# Shaping a minibinder for the thioesterase YigI

YigI is a bacterial thioesterase that acts on medium- and long-chain acyl-CoA molecules. The site considered here consisted of a strand carrying both hydrophobic and polar side chains, a neighbouring helix and a few loops.

Target sequence: MSETQRHVQPRIASSFKRQRIMDTLGAELVEADAGVVSIRLPFNRSHSQQDGYVHAGIISTIADSACGYAALTLLPESKEVLSIEFKINLLAPAKGEAFVARAEVVRQGRTISVCRAEVDARDGGTETLIATMTATIFAVDKKG

Starting binder, 64 residues long: SAEAELGEILLTVPVGKFERRKRRVHMTDSSGETIEFAVTITVARMEDGVTTGHLSVRPVRVIH

Predicted structure:
Amino acid sequence: MSETQRHVQPRIASSFKRQRIMDTLGAELVEADAGVVSIRLPFNRSHSQQDGYVHAGIISTIADSACGYAALTLLPESKEVLSIEFKINLLAPAKGEAFVARAEVVRQGRTISVCRAEVDARDGGTETLIATMTATIFAVDKKG
Amino acid sequence: SAEAELGEILLTVPVGKFERRKRRVHMTDSSGETIEFAVTITVARMEDGVTTGHLSVRPVRVIH
Repeated sequence: MSETQRHVQPRIASSFKRQRIMDTLGAELVEADAGVVSIRLPFNRSHSQQDGYVHAGIISTIADSACGYAALTLLPESKEVLSIEFKINLLAPAKGEAFVARAEVVRQGRTISVCRAEVDARDGGTETLIATMTATIFAVDKKG
Repeated sequence: SAEAELGEILLTVPVGKFERRKRRVHMTDSSGETIEFAVTITVARMEDGVTTGHLSVRPVRVIH
């Protein structure tokens, strides 16, 4: 029985591990290659409000990071990225056992990339779209 | 952080309301130069509960 193994570029994995916020959240990098990134966030009560919903800022964070890393998968090792703009739409409550932010590059330019992401809540085999994002990512030269 | 502030506003804007916040943040690069950024956060919460947020970051000056 064979499944397509998802690839994570070593440079993206290294950067992801250095993000203290991702470590604190328990977020996992599922795939990061060819203009596509998926970040999985297992539910944790410390992420939630009293009603059991995950804090909207956390949802925004994993979506924005997924977009930035998606752009980075297509850039040379000499580059890094920063988000200069994004718009997020929160469509449904963030309730579930896990959350997956999946981002892709819509258009890559030399210095500007346009990315799109969706965040799904997963619960008992069901997926619910809870957020969408469009982001503008700027490529800059790494220093030193 | 601006993302943390966006998250707060996303949770607190009343239904049918709009909020915009502007702030300045400073970052120091490895050469010791401090760069000031203008950050604008805009959040609107619709009557049906759908919430939209916008965040933009723009450099404004270098500070020594």

All structures were computed, and each change in binding reflects how a structure prediction model rated the interface, not a measurement. Each variant was made from, and compared with, the best design up to that point, called the parent sequence.

## The binder's strands

L55E, in the binder's third strand, weakened predicted binding. It replaced a hydrophobic side chain with a charged one, but neither the parent sequence nor the variant could be placed reliably on YigI, so no contact explained the loss.

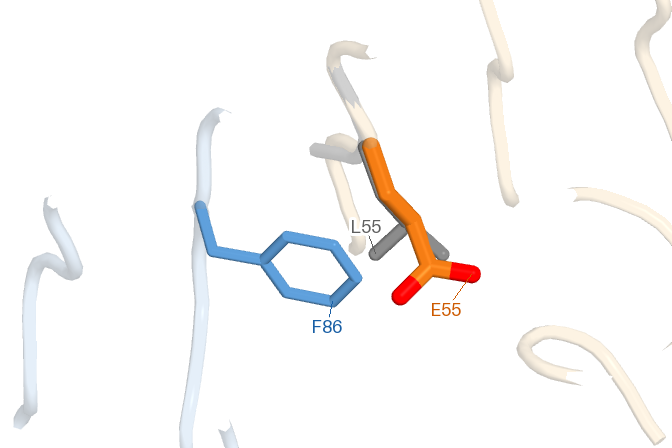
L55E near target Phe86, with the old side chain in gray, the new one in orange and the target's residues in blue. These views use one predicted model apiece and draw its polar contacts as dashes; the description keeps to bonds found in a majority of the models.

With G53T, in the same strand, the modelled interaction got weaker. Threonine generally suits strands but needs more room than glycine; with the pose unresolved, crowding was only a possibility.

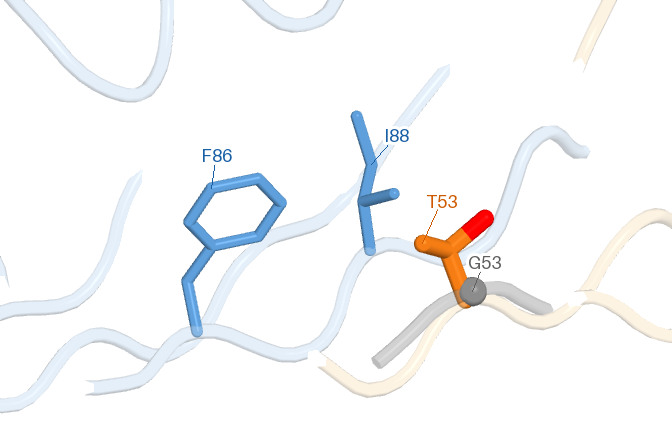
G53T with target Phe86 and Ile88.

H26R left predicted binding about the same. This first-strand edit supplied a longer, positively charged side chain without settling the binder's placement, and it was not kept.

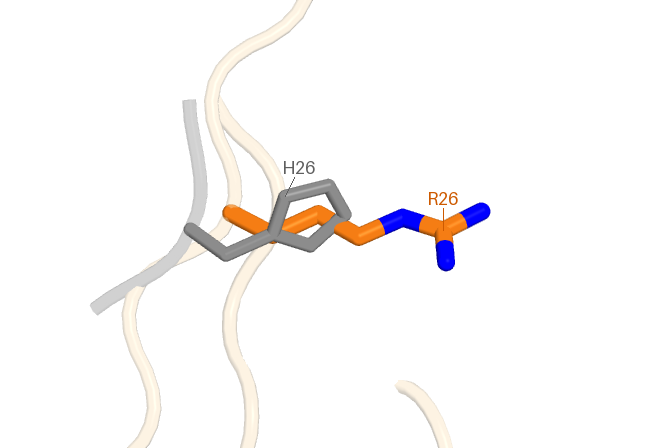
H26R, with no target residue near enough to draw.

Predicted binding was weaker after G49I. A bulky, branched residue at this third-strand position may have restricted a backbone that needed glycine's freedom, though there was no dependable pose to check.

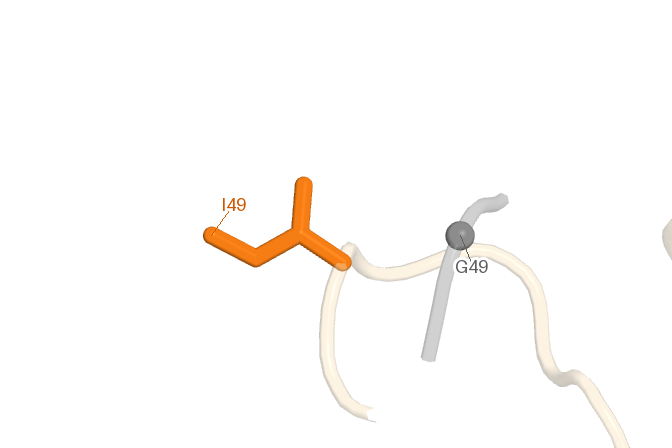
G49I, with the old binder laid onto the new pose and no target residue within drawing range.

D29W made the modelled interaction weaker. Trading the first strand's small acidic side chain for a large aromatic one left the docking uncertain, and removing the negative charge was evidently not enough to help.

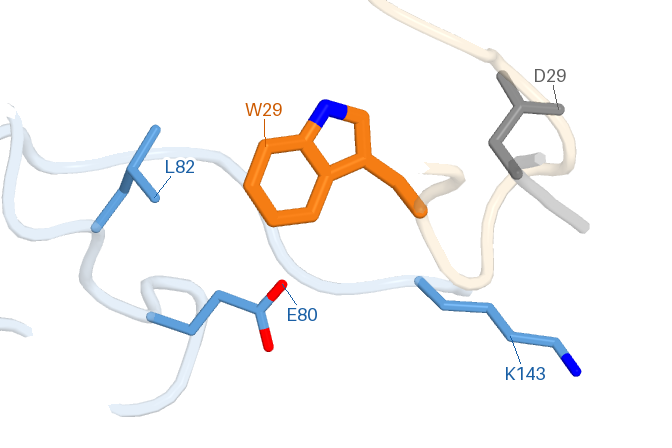
D29W with target Glu80, Leu82 and Lys143.

G53W lowered predicted binding, again without a reliable pose. Both threonine and tryptophan had now fared worse than the binder's Gly53, suggesting little room for a side chain there.

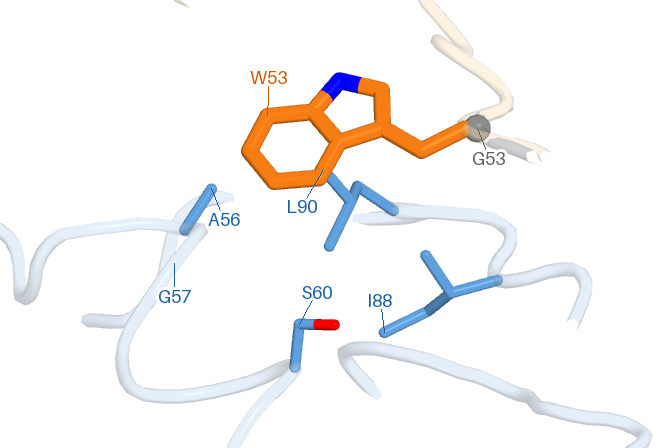
G53W among target Ala56, Gly57, Ser60, Ile88 and Leu90.

After S56Y, the modelled interaction was essentially unchanged. Tyrosine kept a hydroxyl and added a ring to the third strand, but no trustworthy contacts emerged, and the binder retained Ser56.

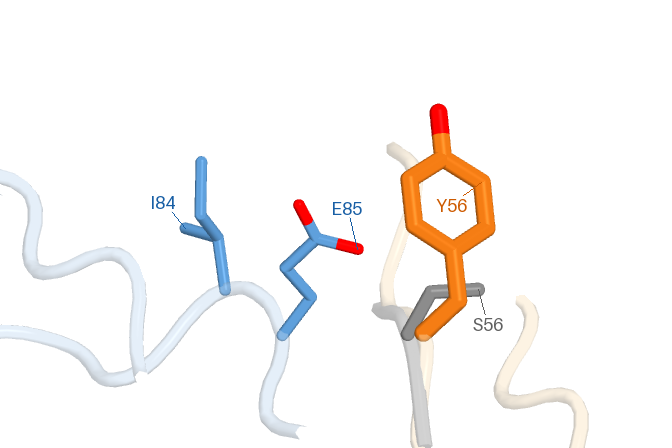
S56Y beside target Ile84 and Glu85.

T51V made little difference to predicted binding. Valine has threonine's branched shape with a methyl in place of the hydroxyl, a mild change for the third strand, and the pose stayed in doubt.

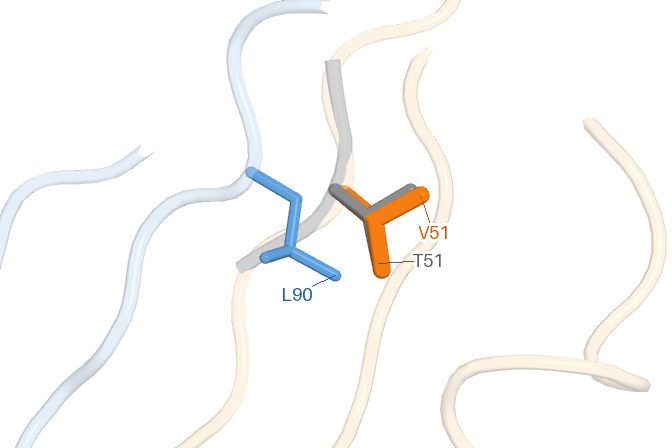
T51V beside target Leu90.

The L55N variant had weaker predicted binding. Its placement was also uncertain, but a neutral polar residue had now lost ground just as glutamate had, suggesting that the hydrophobic character of the binder's Leu55 mattered.

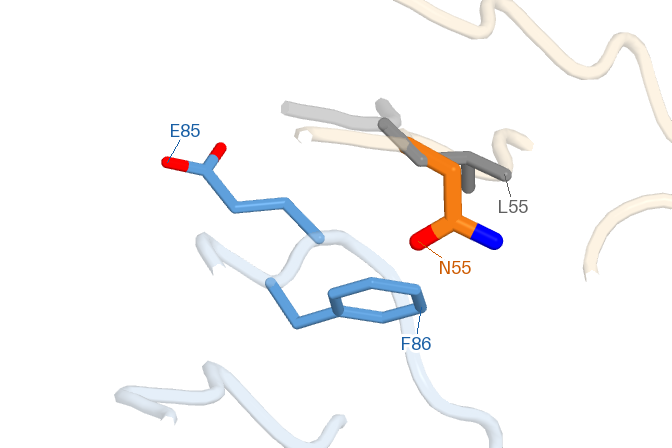
L55N with target Glu85 and Phe86.

With T52H, the modelled interaction held roughly level. No reliable contacts showed what the imidazole ring did on the third strand, and the starting design remained the parent sequence.

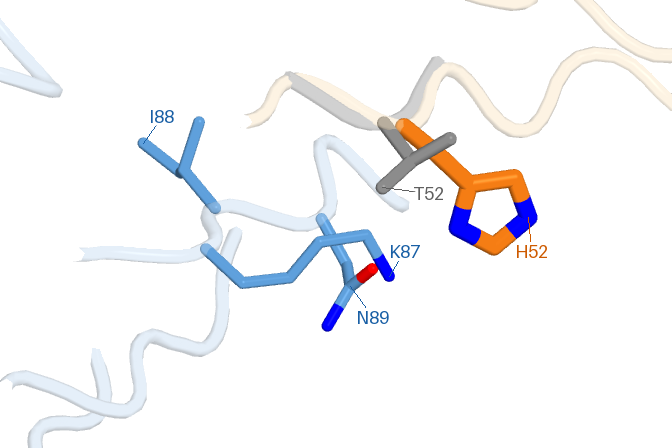
T52H with target Lys87, Ile88 and Asn89.

D29R strengthened predicted binding and was carried forward. Where the parent sequence had lacked a dependable pose, the binder now had one, with Arg29 hydrogen bonding to the backbone of target Asp141. Since tryptophan had done harm here, the gain probably came from arginine's particular chemistry: a long, flexible, positive hydrogen bond donor beside an acidic part of the target.

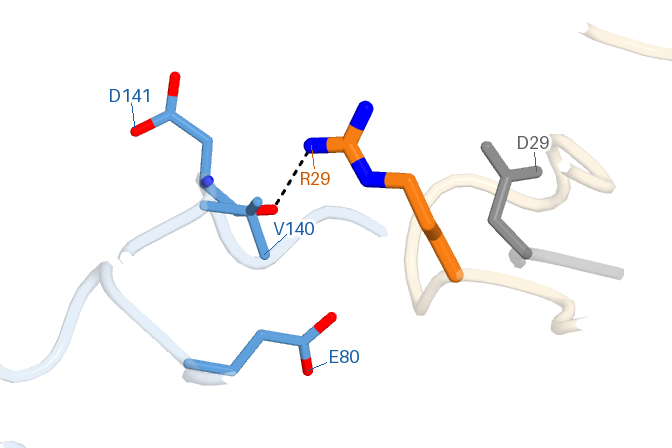
D29R with target Glu80, Val140 and Asp141, the old binder laid onto the new pose.

Added to this new parent sequence, G32W made predicted binding far weaker. The binder's Gly32, in the second strand, had made no consistent contact with YigI, yet with tryptophan the whole pose became uncertain. Contacts did not explain this; perhaps the binder's own fold depended on glycine there.

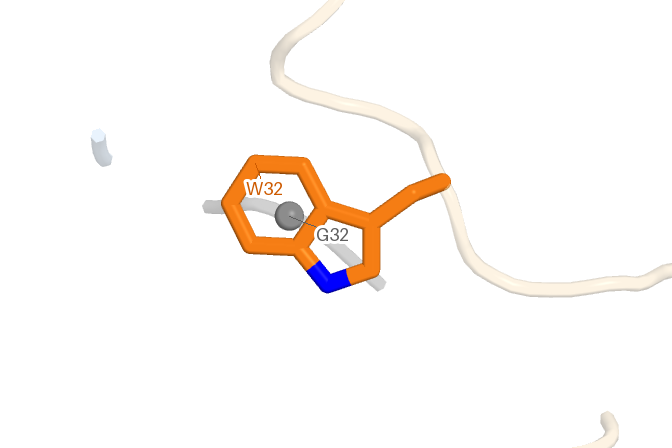
G32W laid onto the earlier design's pose, with no target residue close enough to draw.

## The binder's helix and the strand pairing

E3M made the modelled interaction much stronger, and E3M/D29R became the parent sequence. In the binder's helix, Glu3 had sat close to the like charge of target Asp64, whereas Met3 nestled against target Ser60, Thr61 and Phe86. The edit probably both relieved repulsion and filled space with a flexible hydrophobic chain. Elsewhere, the binder's Arg29 gained a salt bridge with target Glu80.

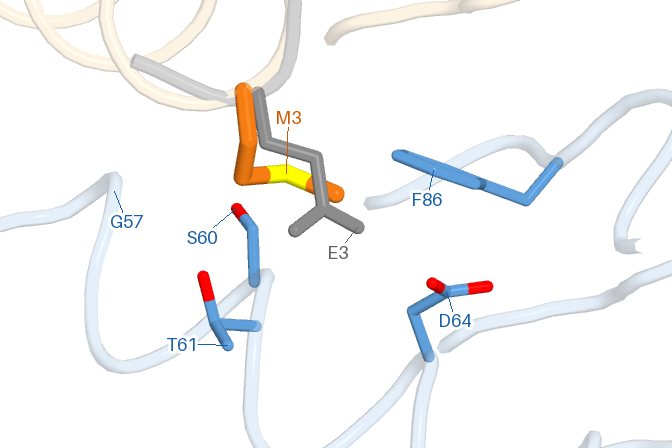
E3M with target Gly57, Ser60, Thr61, Asp64 and Phe86.

Predicted binding fell sharply with V50E. The binder's Val50, in the third strand, had rested against target Leu91, while glutamate only grazed Leu90 and Leu91. Binder Thr52 also lost its hydrogen bond and packing with target Lys87, and binder Arg29 lost its salt bridge. A charge facing these leucines seems to have unsettled the interface well beyond the edited position.

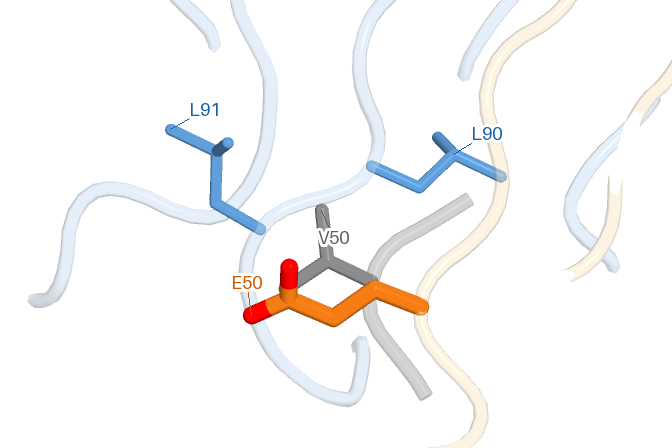
V50E beside target Leu90 and Leu91.

M3T left the modelled interaction far weaker. Threonine still touched target Ser60 and Thr61 but no longer reached Phe86. Because threonine is also uncharged, avoiding repulsion from target Asp64 was probably only part of methionine's value, with its length and hydrophobicity supplying more. The binder kept Met3.

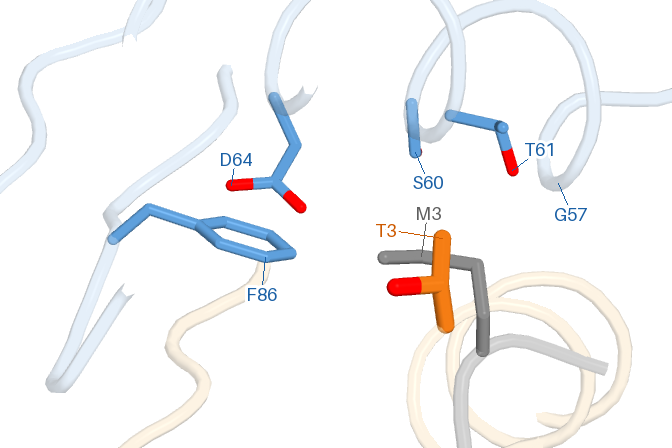
M3T with target Gly57, Ser60, Thr61, Asp64 and Phe86.

With L55A, predicted binding was weaker. Like leucine, alanine hydrogen bonded backbone to backbone with target Phe86 and lay against that residue. Elsewhere, binder Thr52 gained contact with target Asn89, while binder Leu11 lost contact with target Gln49. These shifts did not clearly explain the result, but reduced hydrophobic bulk would fit all three replacements of Leu55.

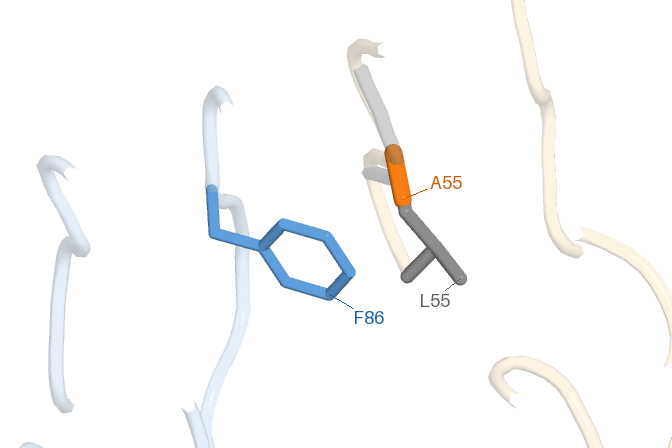
L55A beside target Phe86.

H54F caused a large drop in predicted binding. On the binder's third strand, His54 had hydrogen bonded to target Glu85 and leaned against Lys87. Phenylalanine kept neither interaction and simply lay against Glu85. Its ring cannot donate a conventional hydrogen bond, which probably made it a poor partner for this charged face of the target strand.

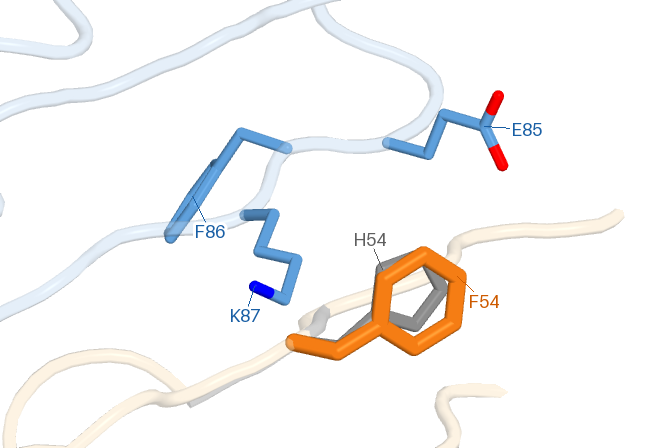
H54F with target Glu85, Phe86 and Lys87.

The modelled interaction got stronger with L11D, and the edit was kept. In the binder's helix, Leu11 had touched target Gln49 and Ala56. Aspartate gave up Gln49, stayed against Ala56 and added a hydrogen bond to its backbone. Backbone NH groups near the start of a helix often lack partners, so a short carboxylate may have suited this spot better than leucine.

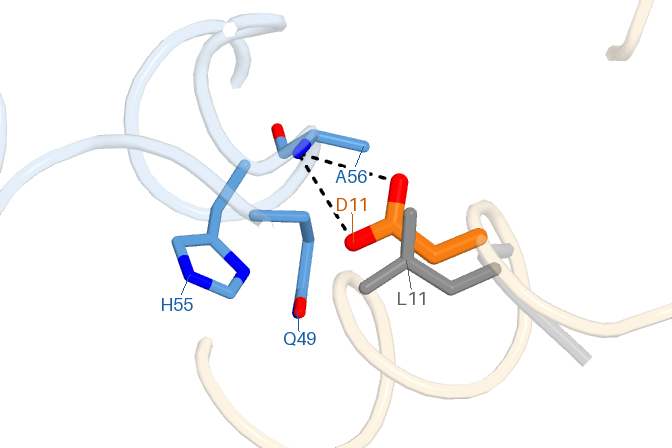
L11D with target Gln49, His55 and Ala56.

## The interface as a whole

The best design overall was E3M/L11D/D29R, with predicted binding far stronger than that of the start and a confidently modelled interface.

Final sequence: SAMAELGEILDTVPVGKFERRKRRVHMTRSSGETIEFAVTITVARMEDGVTTGHLSVRPVRVIH

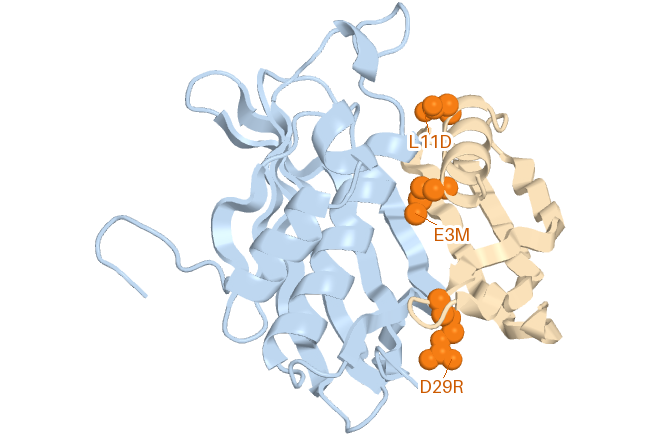
The final complex, with the target in pale blue, the binder in pale orange and side chains that differ from the start as orange spheres.

The predictions favored a binder that paired its third strand with the target's strand. Binder Thr51, Gly53, Leu55 and Val57 made backbone hydrogen bonds with target Leu90, Ile88, Phe86 and Ile84, respectively. Side chains along this strand did best when they matched what they faced: hydrophobic Val50 and Leu55 against target Leu91 and Phe86, and polar His54 against target Glu85 and Lys87. Binder Thr52 added hydrogen bonds to target Lys87, Asn89 and the Ile88 backbone.

Around that pairing, the predictions favored a long hydrophobic side chain at binder position 3 to reach target Phe86, a short hydrogen bond acceptor at 11 for the Ala56 backbone, and a long, positive donor at 29 for the Asp141 backbone. The salt bridge to target Glu80 did not appear in the final model. Binder Leu6 met target Phe86, Leu10 met Ala56 and Leu90, and Met27 and Phe37 covered Leu82, although no edit tested those four positions.

The predictions argued against an acid at binder position 3 or 50, a short side chain at 3, a small or polar one at 55, and a nonpolar ring at 54. They also favored keeping the binder's glycines at 32, 49 and 53, where every larger residue tried fared worse, though no reliable pose showed why.